User: What surface does this minibinder cover on its target, protein-L-isoaspartate O-methyltransferase?

Target: MDITDFTAELLAFGEPTHFEPAFARIRNDLFARLAGHGFRAIALETDRVAALDGEFSHGFGELEANRQLLAWLREYNEAAAEPLTFHGFDAPTEMFSAPSPRTYLEHAGDYLGLDVDIAALTGDDERWSRPEAILDPAESPGASPEARELRVIADDLLMTLDARVEPAAHVARIHAIAGLDLLRYHAASARPGDRDTRIARLAGVRAVIMARNLLDIHASQPGRTLVFAHNAHLGSGAGAIVASRLGDRYAFIAGSLGHSEALGLGEPAADTCEGHLQRDTDGWQLTAEIPAGHTREDADYRYAPLTRELLDSADAVLHIA

Starting binder: MDDDDDSDDNMDLFFEFLIELIRKYDPDIDEEGIDKMLRFHDTISLKPSPEVRKLFREWKRRR

In silico complex, binder last:
């Protein structure tokens, strides 16, 4: 099948790992073609605020394919009657931490002339960003009286910004969203519970944040959007929430990987999902035929094998041999 | 970009740091639990944030 056969308004392309650069390279080639088929936006698994400045979170700016995407978008837009847009939809969380909401709320508040000292309520940024704030509910500021007051302030900022129509208000609004998202993430981190409950709660908050960002991007862009992220976000979590709202206007292509020198990943066993696809693939292929097979065994946390559960959510598979 | 001449040694120390931090707050965690924590907290990002790198450097100094 061809990528242009999809009619969904949000077309999601997943990868099973962040550590195989071929997925991002193929993504770029596909988006260049899709721009001729009503696609006006691309949304990546990166911080939404950072993306406003053409930046990437968590080192993704070191991927050549990501730098090449931004360069190509600039070149395309020089000649285009209607420009293509670049977005991030990820939560502004960090590895084992989540930052203070301070700078995000200050940006929105300064735009509106808010007469409240945000920094006095948040305190030091390290109070929020230290790993203890996520790993230990007792060390979290997320349930503090100040955090609750900040959520009211953020909600009021968003109401005011939603009434504005000037382009600068849109930028301020995205900052207020990020600030409120961080307050909600930290509130969830402050709730006690066993490890599995705490992980599921935080994963759920992140999924809601991602889904809300995708729906907001969709509502702000009249054309179609290509979404690119880890399979885990697109087949469940955020993707499931978006699908519940959009129905057939959301489609998910699961990314599949056979061999990878970058990961030291050898040929998949013939009776695995990836093994079934590997037999029929030269280079890479896009297929609507969902593979049979077992889940591939893998001890490396960097690789997420295809599961039956993931494939049940997929409309197609893009397999890289 | 590979800008770290001793990246293998730093990566081993970085995983040691992460596991030590996890066990501080969950001392009975098993290997499956460590794997789940690592996958959840985006430790598979291409490069840690500047803030996480700062915490790692502080941890190295205390060793």
């Amino acid at each position: 099948m061809d990528i242009t056969d999809f009619t969904a308004e949000l077309l999601a392309f997943g990868e099973p790992t962040h550590f195989e650069p071929a997925f991002a390279r193929i993504r770029n080639d596909l988006f260049a073609r899709l721009a001729g088929h009503g696609f006006r936006a691309i949304a990546l698994e990166t911080d939404r605020v950072a993306a406003l400045d053409g930046e990437f979170s968590h080192g993704f700016g070191e991927l050549e394919a990501n730098r090449q995407l931004l360069a190509w978008l600039r070149e395309y837009n020089e000649a285009a009657a209607e420009p293509l847009t670049f977005h991030g939809f990820d939560a502004p969380t960090e590895m084992f931490s989540a930052p203070s909401p301070r700078t995000y709320l200050e940006h929105a508040g300064d735009y509106l002339g808010l007469d409240v000292d945000i920094a006095a309520l948040t305190g030091d940024d390290e109070r929020w960003s230290r790993p203890e704030a996520i790993l230990d509910p007792a060390e979290s500021p997320g349930a503090s009286p100040e955090a609750r007051e900040l959520r009211v302030i953020a909600d009021d900022l968003l109401m005011t910004l939603d009434a504005r129509v000037e382009p600068a208000a849109h930028v301020a609004r995205i900052h207020a969203i990020a600030g409120l998202d961080l307050l909600r993430y930290h509130a969830a981190s402050a709730r006690p519970g066993d490890r599995d409950t705490r992980i599921a709660r935080l994963a759920g908050v992140r999924a809601v944040i991602m889904a809300r960002n995708l729906l907001d991007i969709h509502a702000s862009q009249p054309g179609r959007t290509l979404v690119f992220a880890h399979n885990a976000h697109l087949g469940s979590g955020a993707g499931a929430i978006v699908a519940s709202r959009l129905g057939d206007r959301y489609a998910f292509i699961a990314g599949s990987l056979g061999h990878s020198e970058a990961l030291g990943l050898g040929e998949p066993a013939a009776d695995t999902c990836e093994g079934h696809l590997q037999r029929d693939t030269d280079g890479w292929q896009l297929t609507a035929e969902i593979p049979a097979g077992h889940t591939r065994e893998d001890a490396d946390y960097r690789y997420a094998p295809l599961t039956r559960e993931l494939l049940d959510s997929a409309d197609a598979v893009l397999h890289i041999a | 970009m590979d800008d770290d001449d001793d990246s293998d040694d730093n990566m081993d120390l970085f995983f040691e740091f992460l596991i030590e931090l996890i066990r501080k707050y969950d001392p009975d965690i098993d290997e499956e639990g460590i794997d789940k924590m690592l996958r959840f907290h985006d430790t598979i990002s291409l490069k840690p944030s500047p803030e996480v790198r700062k915490l790692f450097r502080e941890w190295k100094r205390r060793r």

Expert: Its helices cover a hydrophobic patch around target M95, F96, L135 and I199 and reach Y301, while a loop runs past target F19, H58 and E62. The structures and all effects on binding are computed from a model's assessment of the interface, not measured.

User: Binder I22, in the first helix, rests against target F96. What does I22K do?

Expert: It scores below the starting design. The model cannot place this binder reliably, so there are no new contacts to read, but a charge probably suits that aromatic neighbor poorly.

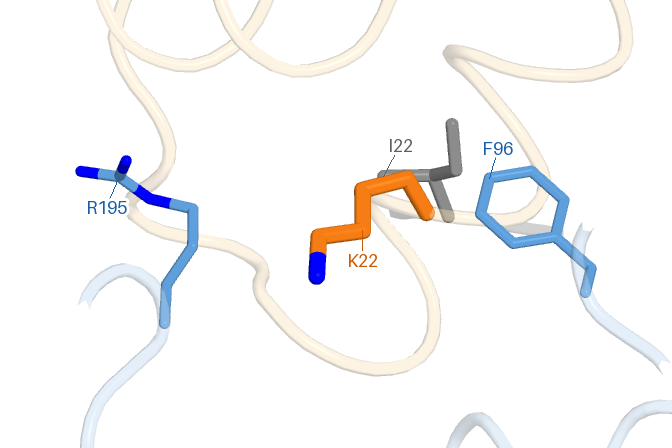
I22K near target F96 and R195, with the old side chain gray, the new one orange and target residues blue. These views use one predicted model apiece and draw its polar contacts as dashes; a bond that most other predictions lack is treated as absent in the text.

User: What about V52R in the third helix, where valine only grazes target M95?

Expert: The change is predicted to be damaging. Arginine hydrogen-bonds to target S97 and the M95 backbone, but binder H41 loses target F96 and binder L46 loses target L63. Accommodating it may disturb the surrounding packing.

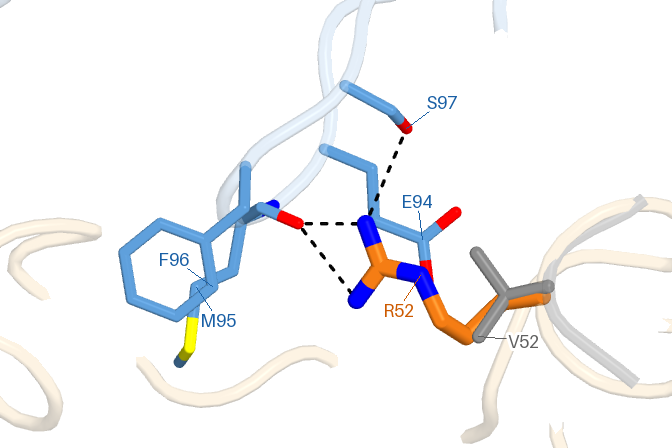
V52R with target M95, F96 and S97.

User: And H41K, replacing a second-helix histidine that lies against target F96?

Expert: It scores below the start. Lysine meets target M95 instead, and binder F40 loses target L202. A ring may fit beside F96 better than a flexible, charged chain.

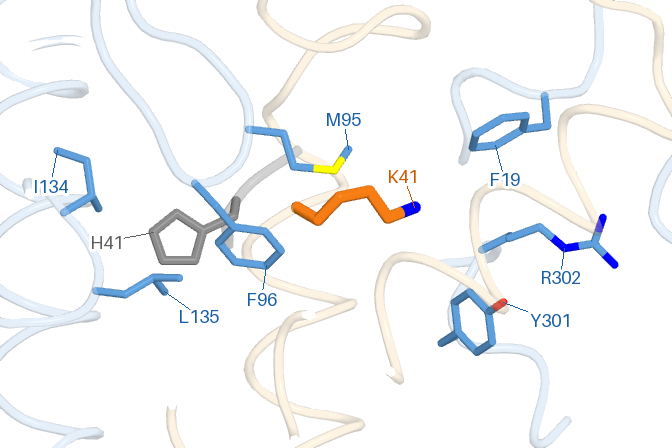
H41K with target M95, F96 and Y301.

User: Binder D42, in the same helix, has no steady target contact. How does D42S fare?

Expert: It scores far above the start and becomes the working design. Serine settles against target Y301, and binder I44 and V52 gain target T93 and P131 respectively, though binder R39 loses its hydrogen bond to the Y301 backbone. A smaller, uncharged residue probably lets this region sit closer.

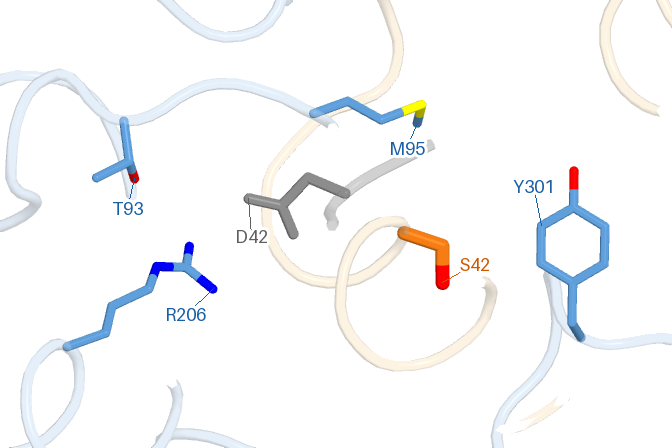
D42S with target T93, R206 and Y301.

User: Nearby, binder R39 leans on target Y301 and hydrogen-bonds to the Y303 backbone. What happens with R39P?

Expert: This is predicted to be severely damaging. Proline hardly reaches Y301, the Y303 bond disappears, and binder F40, H41 and I44 each lose a contact. Besides removing arginine's interactions, proline probably distorts the helix.

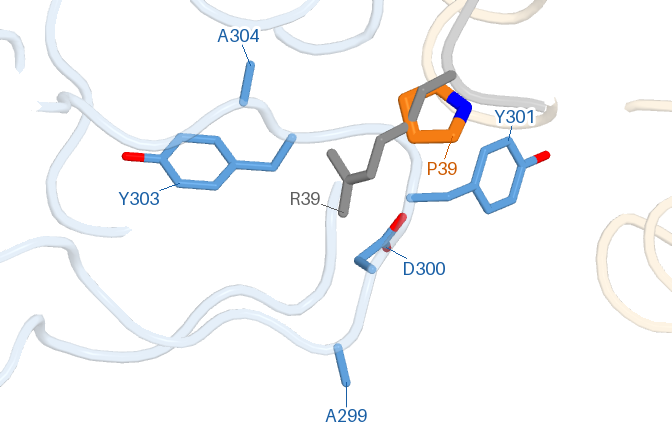
R39P with target Y301 and Y303.

User: Binder loop residue I44 touches target T93, E94 and R206. What does I44V do?

Expert: It scores below the working design. Valine keeps those partners and adds target M95 and a backbone hydrogen bond to R206, but binder T43 loses its backbone bond to target H18. The shorter side chain may shift the loop.

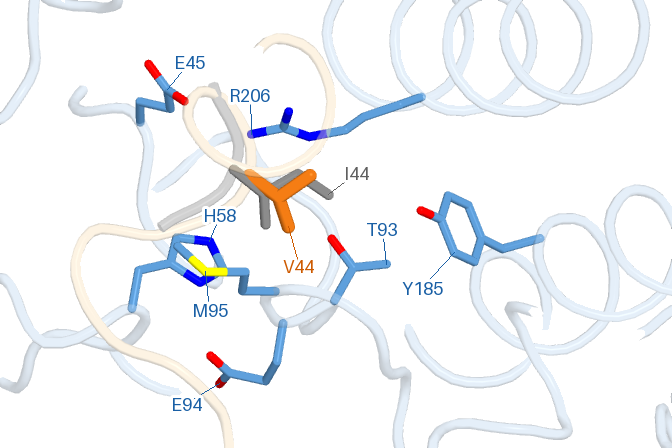
I44V with target T93, E94, M95 and R206.

User: What if R39E reverses the charge of the residue contacting target Y301 and Y303?

Expert: The reversal is predicted to be damaging. Glutamate only brushes Y301 and lacks the Y303 bond, probably because it cannot donate a hydrogen bond to a backbone carbonyl.

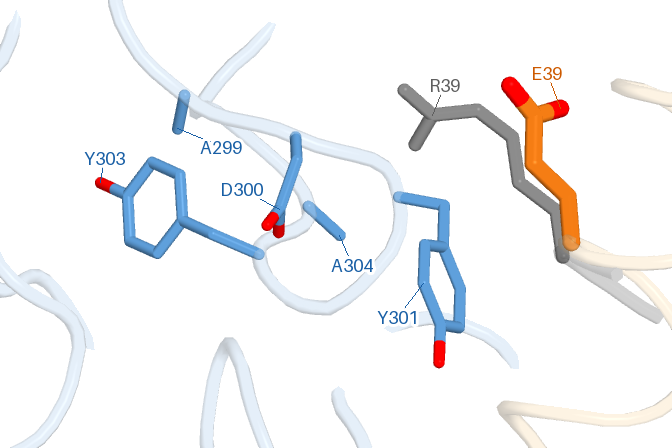
R39E with target D300, Y301 and Y303.

User: Binder L38, in the second helix, also touches target Y301. How does L38V compare?

Expert: It scores below the working design. Valine still meets Y301, while binder V52 loses target P131. The contacts explain little, though valine's lower helix propensity may matter.

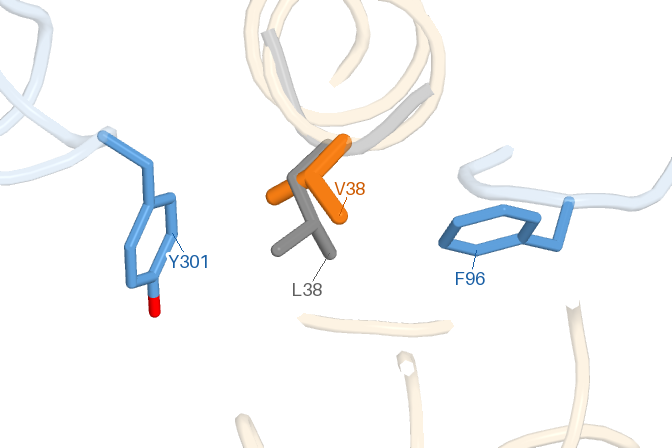
L38V with target F96 and Y301.

User: In the binder loop, L46 contacts target H18, F19, F60 and L63 and shares a backbone hydrogen bond with H58. What about L46I?

Expert: It is predicted to be advantageous and joins D42S in the working design. Isoleucine keeps F19 and reaches target R302, giving up the other partners. Its branching may reseat the loop favorably, but the contacts alone do not explain the gain.

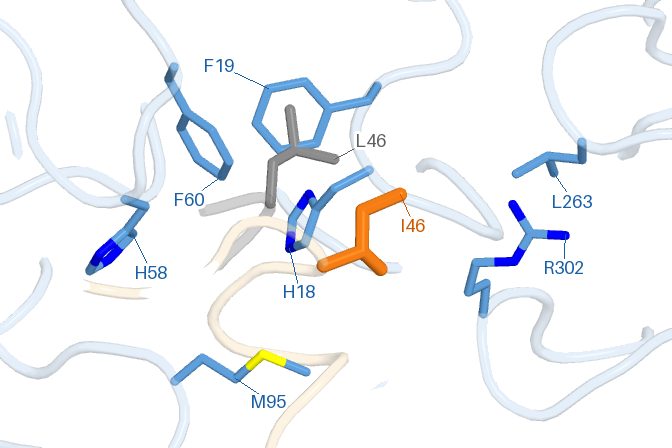
L46I with target F19, H58, F60 and R302.

User: Binder I44 now sits among target H58, T93, E94 and R206. What does I44Q do?

Expert: That trial scores far below the working design. Glutamine touches R206 and makes a backbone hydrogen bond to H58, but loses T93 and E94, while binder residues 45 to 47 each lose a contact. A polar amide seems a poor substitute for isoleucine's packing.

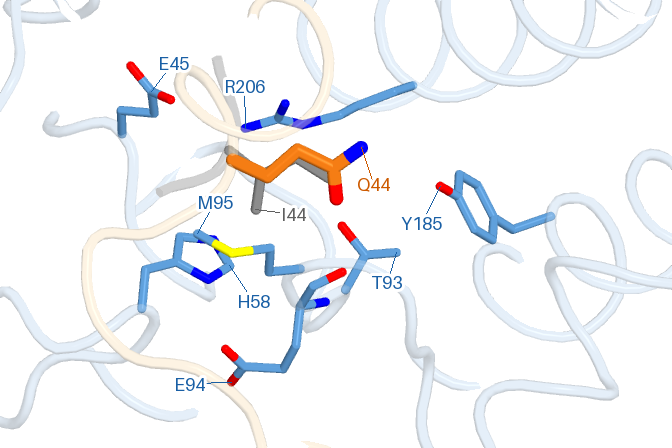
I44Q with target H58, T93, E94 and R206.

User: Further along the loop, binder K47 touches target F19 and forms a salt bridge with E62. And K47T?

Expert: It is predicted to be severely damaging. Threonine trades both partners for target G59, and neighboring loop contacts rearrange. Lysine's reach and positive charge probably both matter.

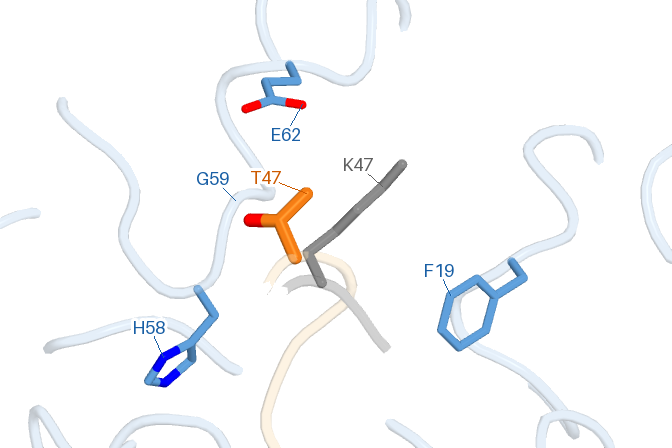
K47T with target F19, G59 and E62.

User: How about R39A, trimming the side chain that meets target Y301 and Y303?

Expert: Alanine scores below the working design. It scarcely touches Y301 and makes no bond to Y303. Since alanine suits helices, the likely cost is losing arginine's contacts, as with proline and glutamate.

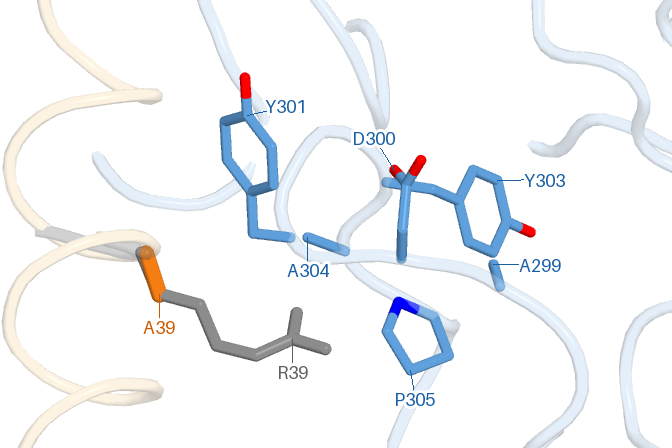
R39A with target Y301 and Y303.

User: What does I44S do to the loop position beside target H58, T93, E94 and R206?

Expert: The change is predicted to be damaging. Serine hydrogen-bonds to R206 but leaves the other partners, suggesting that this bond cannot replace nonpolar bulk.

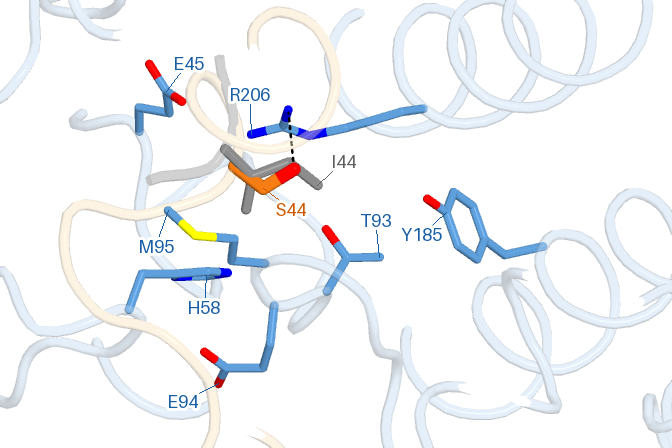
I44S with target H58, T93, E94 and R206.

User: Binder loop residue S49 touches target E94 and hydrogen-bonds to S97. What follows from S49G?

Expert: It scores above the working design and is carried forward. Glycine only skims E94, but binder E51 gains contact with target S97, and binder V52 with target F96. A smaller, more flexible residue may let the third helix settle closer.

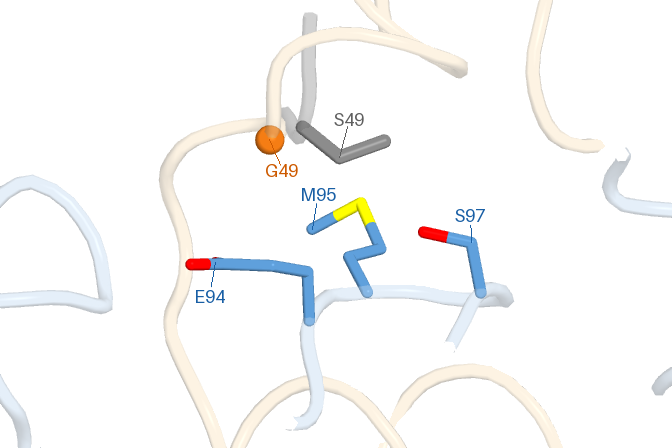
S49G with target E94, M95 and S97.

User: With S49G in place, binder I44 still contacts target H58, T93, E94 and R206. How does I44Q fare here?

Expert: Again it scores far below the working design. Glutamine now hydrogen-bonds to target T93 and Y185 and touches R206, yet binder residues 45 to 47 again lose contacts. The new bonds apparently cannot offset the rearranged loop.

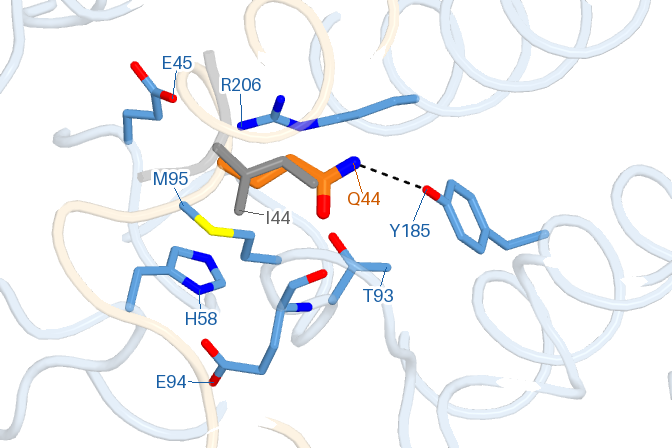
I44Q with target T93, Y185 and R206.

User: Binder R53, in the third helix, forms a salt bridge with target E62. What about R53E?

Expert: It is predicted to be tolerated, scoring about level with the working design, which stays unchanged. Glutamate has no steady target contact. That bridge seems dispensable, perhaps because binder K47 also pairs with E62.

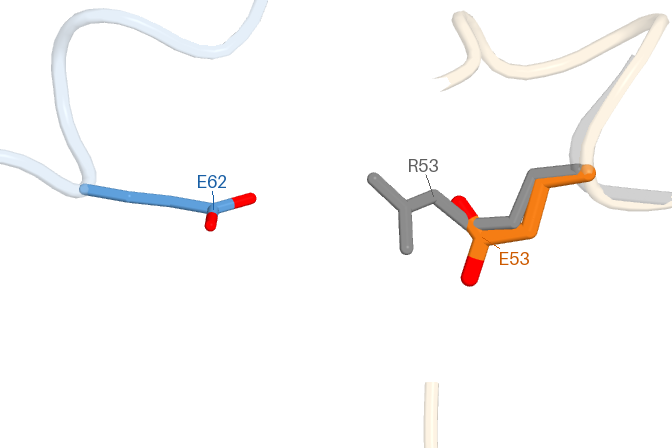
R53E with target E62.

User: Which design comes out best overall?

Expert: D42S+L46I+S49G, which scores far above the start and has a confidently predicted interface.

Final binder: MDDDDDSDDNMDLFFEFLIELIRKYDPDIDEEGIDKMLRFHSTISIKPGPEVRKLFREWKRRR

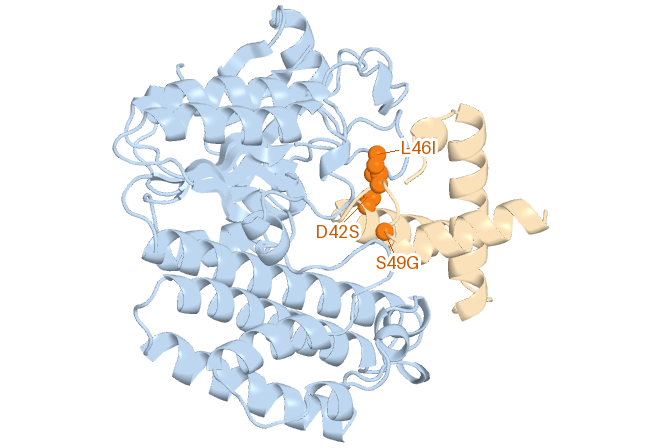
The final complex, with the target pale blue, the binder pale orange and the changes D42S+L46I+S49G as orange spheres.

User: So what does this target want from a binder?

Expert: The predictions favor a hydrophobic face, with binder F14, L18 and I22 over target M95 and F96, and binder H41 beside F96. Binder L21 and Y25 cover target L135, and binder M37 and F40 cover target I199, though no trial changes those four.

Near target Y301, they favor leucine at binder position 38, arginine at 39 reaching the target backbone, and small, neutral serine at 42. In the binder loop, they favor isoleucine at 44 and 46, lysine at 47 pairing with target E62, and glycine at 49.

They disfavor lysine at binder 22 or 41, arginine at 52, aspartate at 42, and smaller or polar residues at 44, even when these add hydrogen bonds. Proline at 39, glutamine at 44 and threonine at 47 carry especially large predicted costs.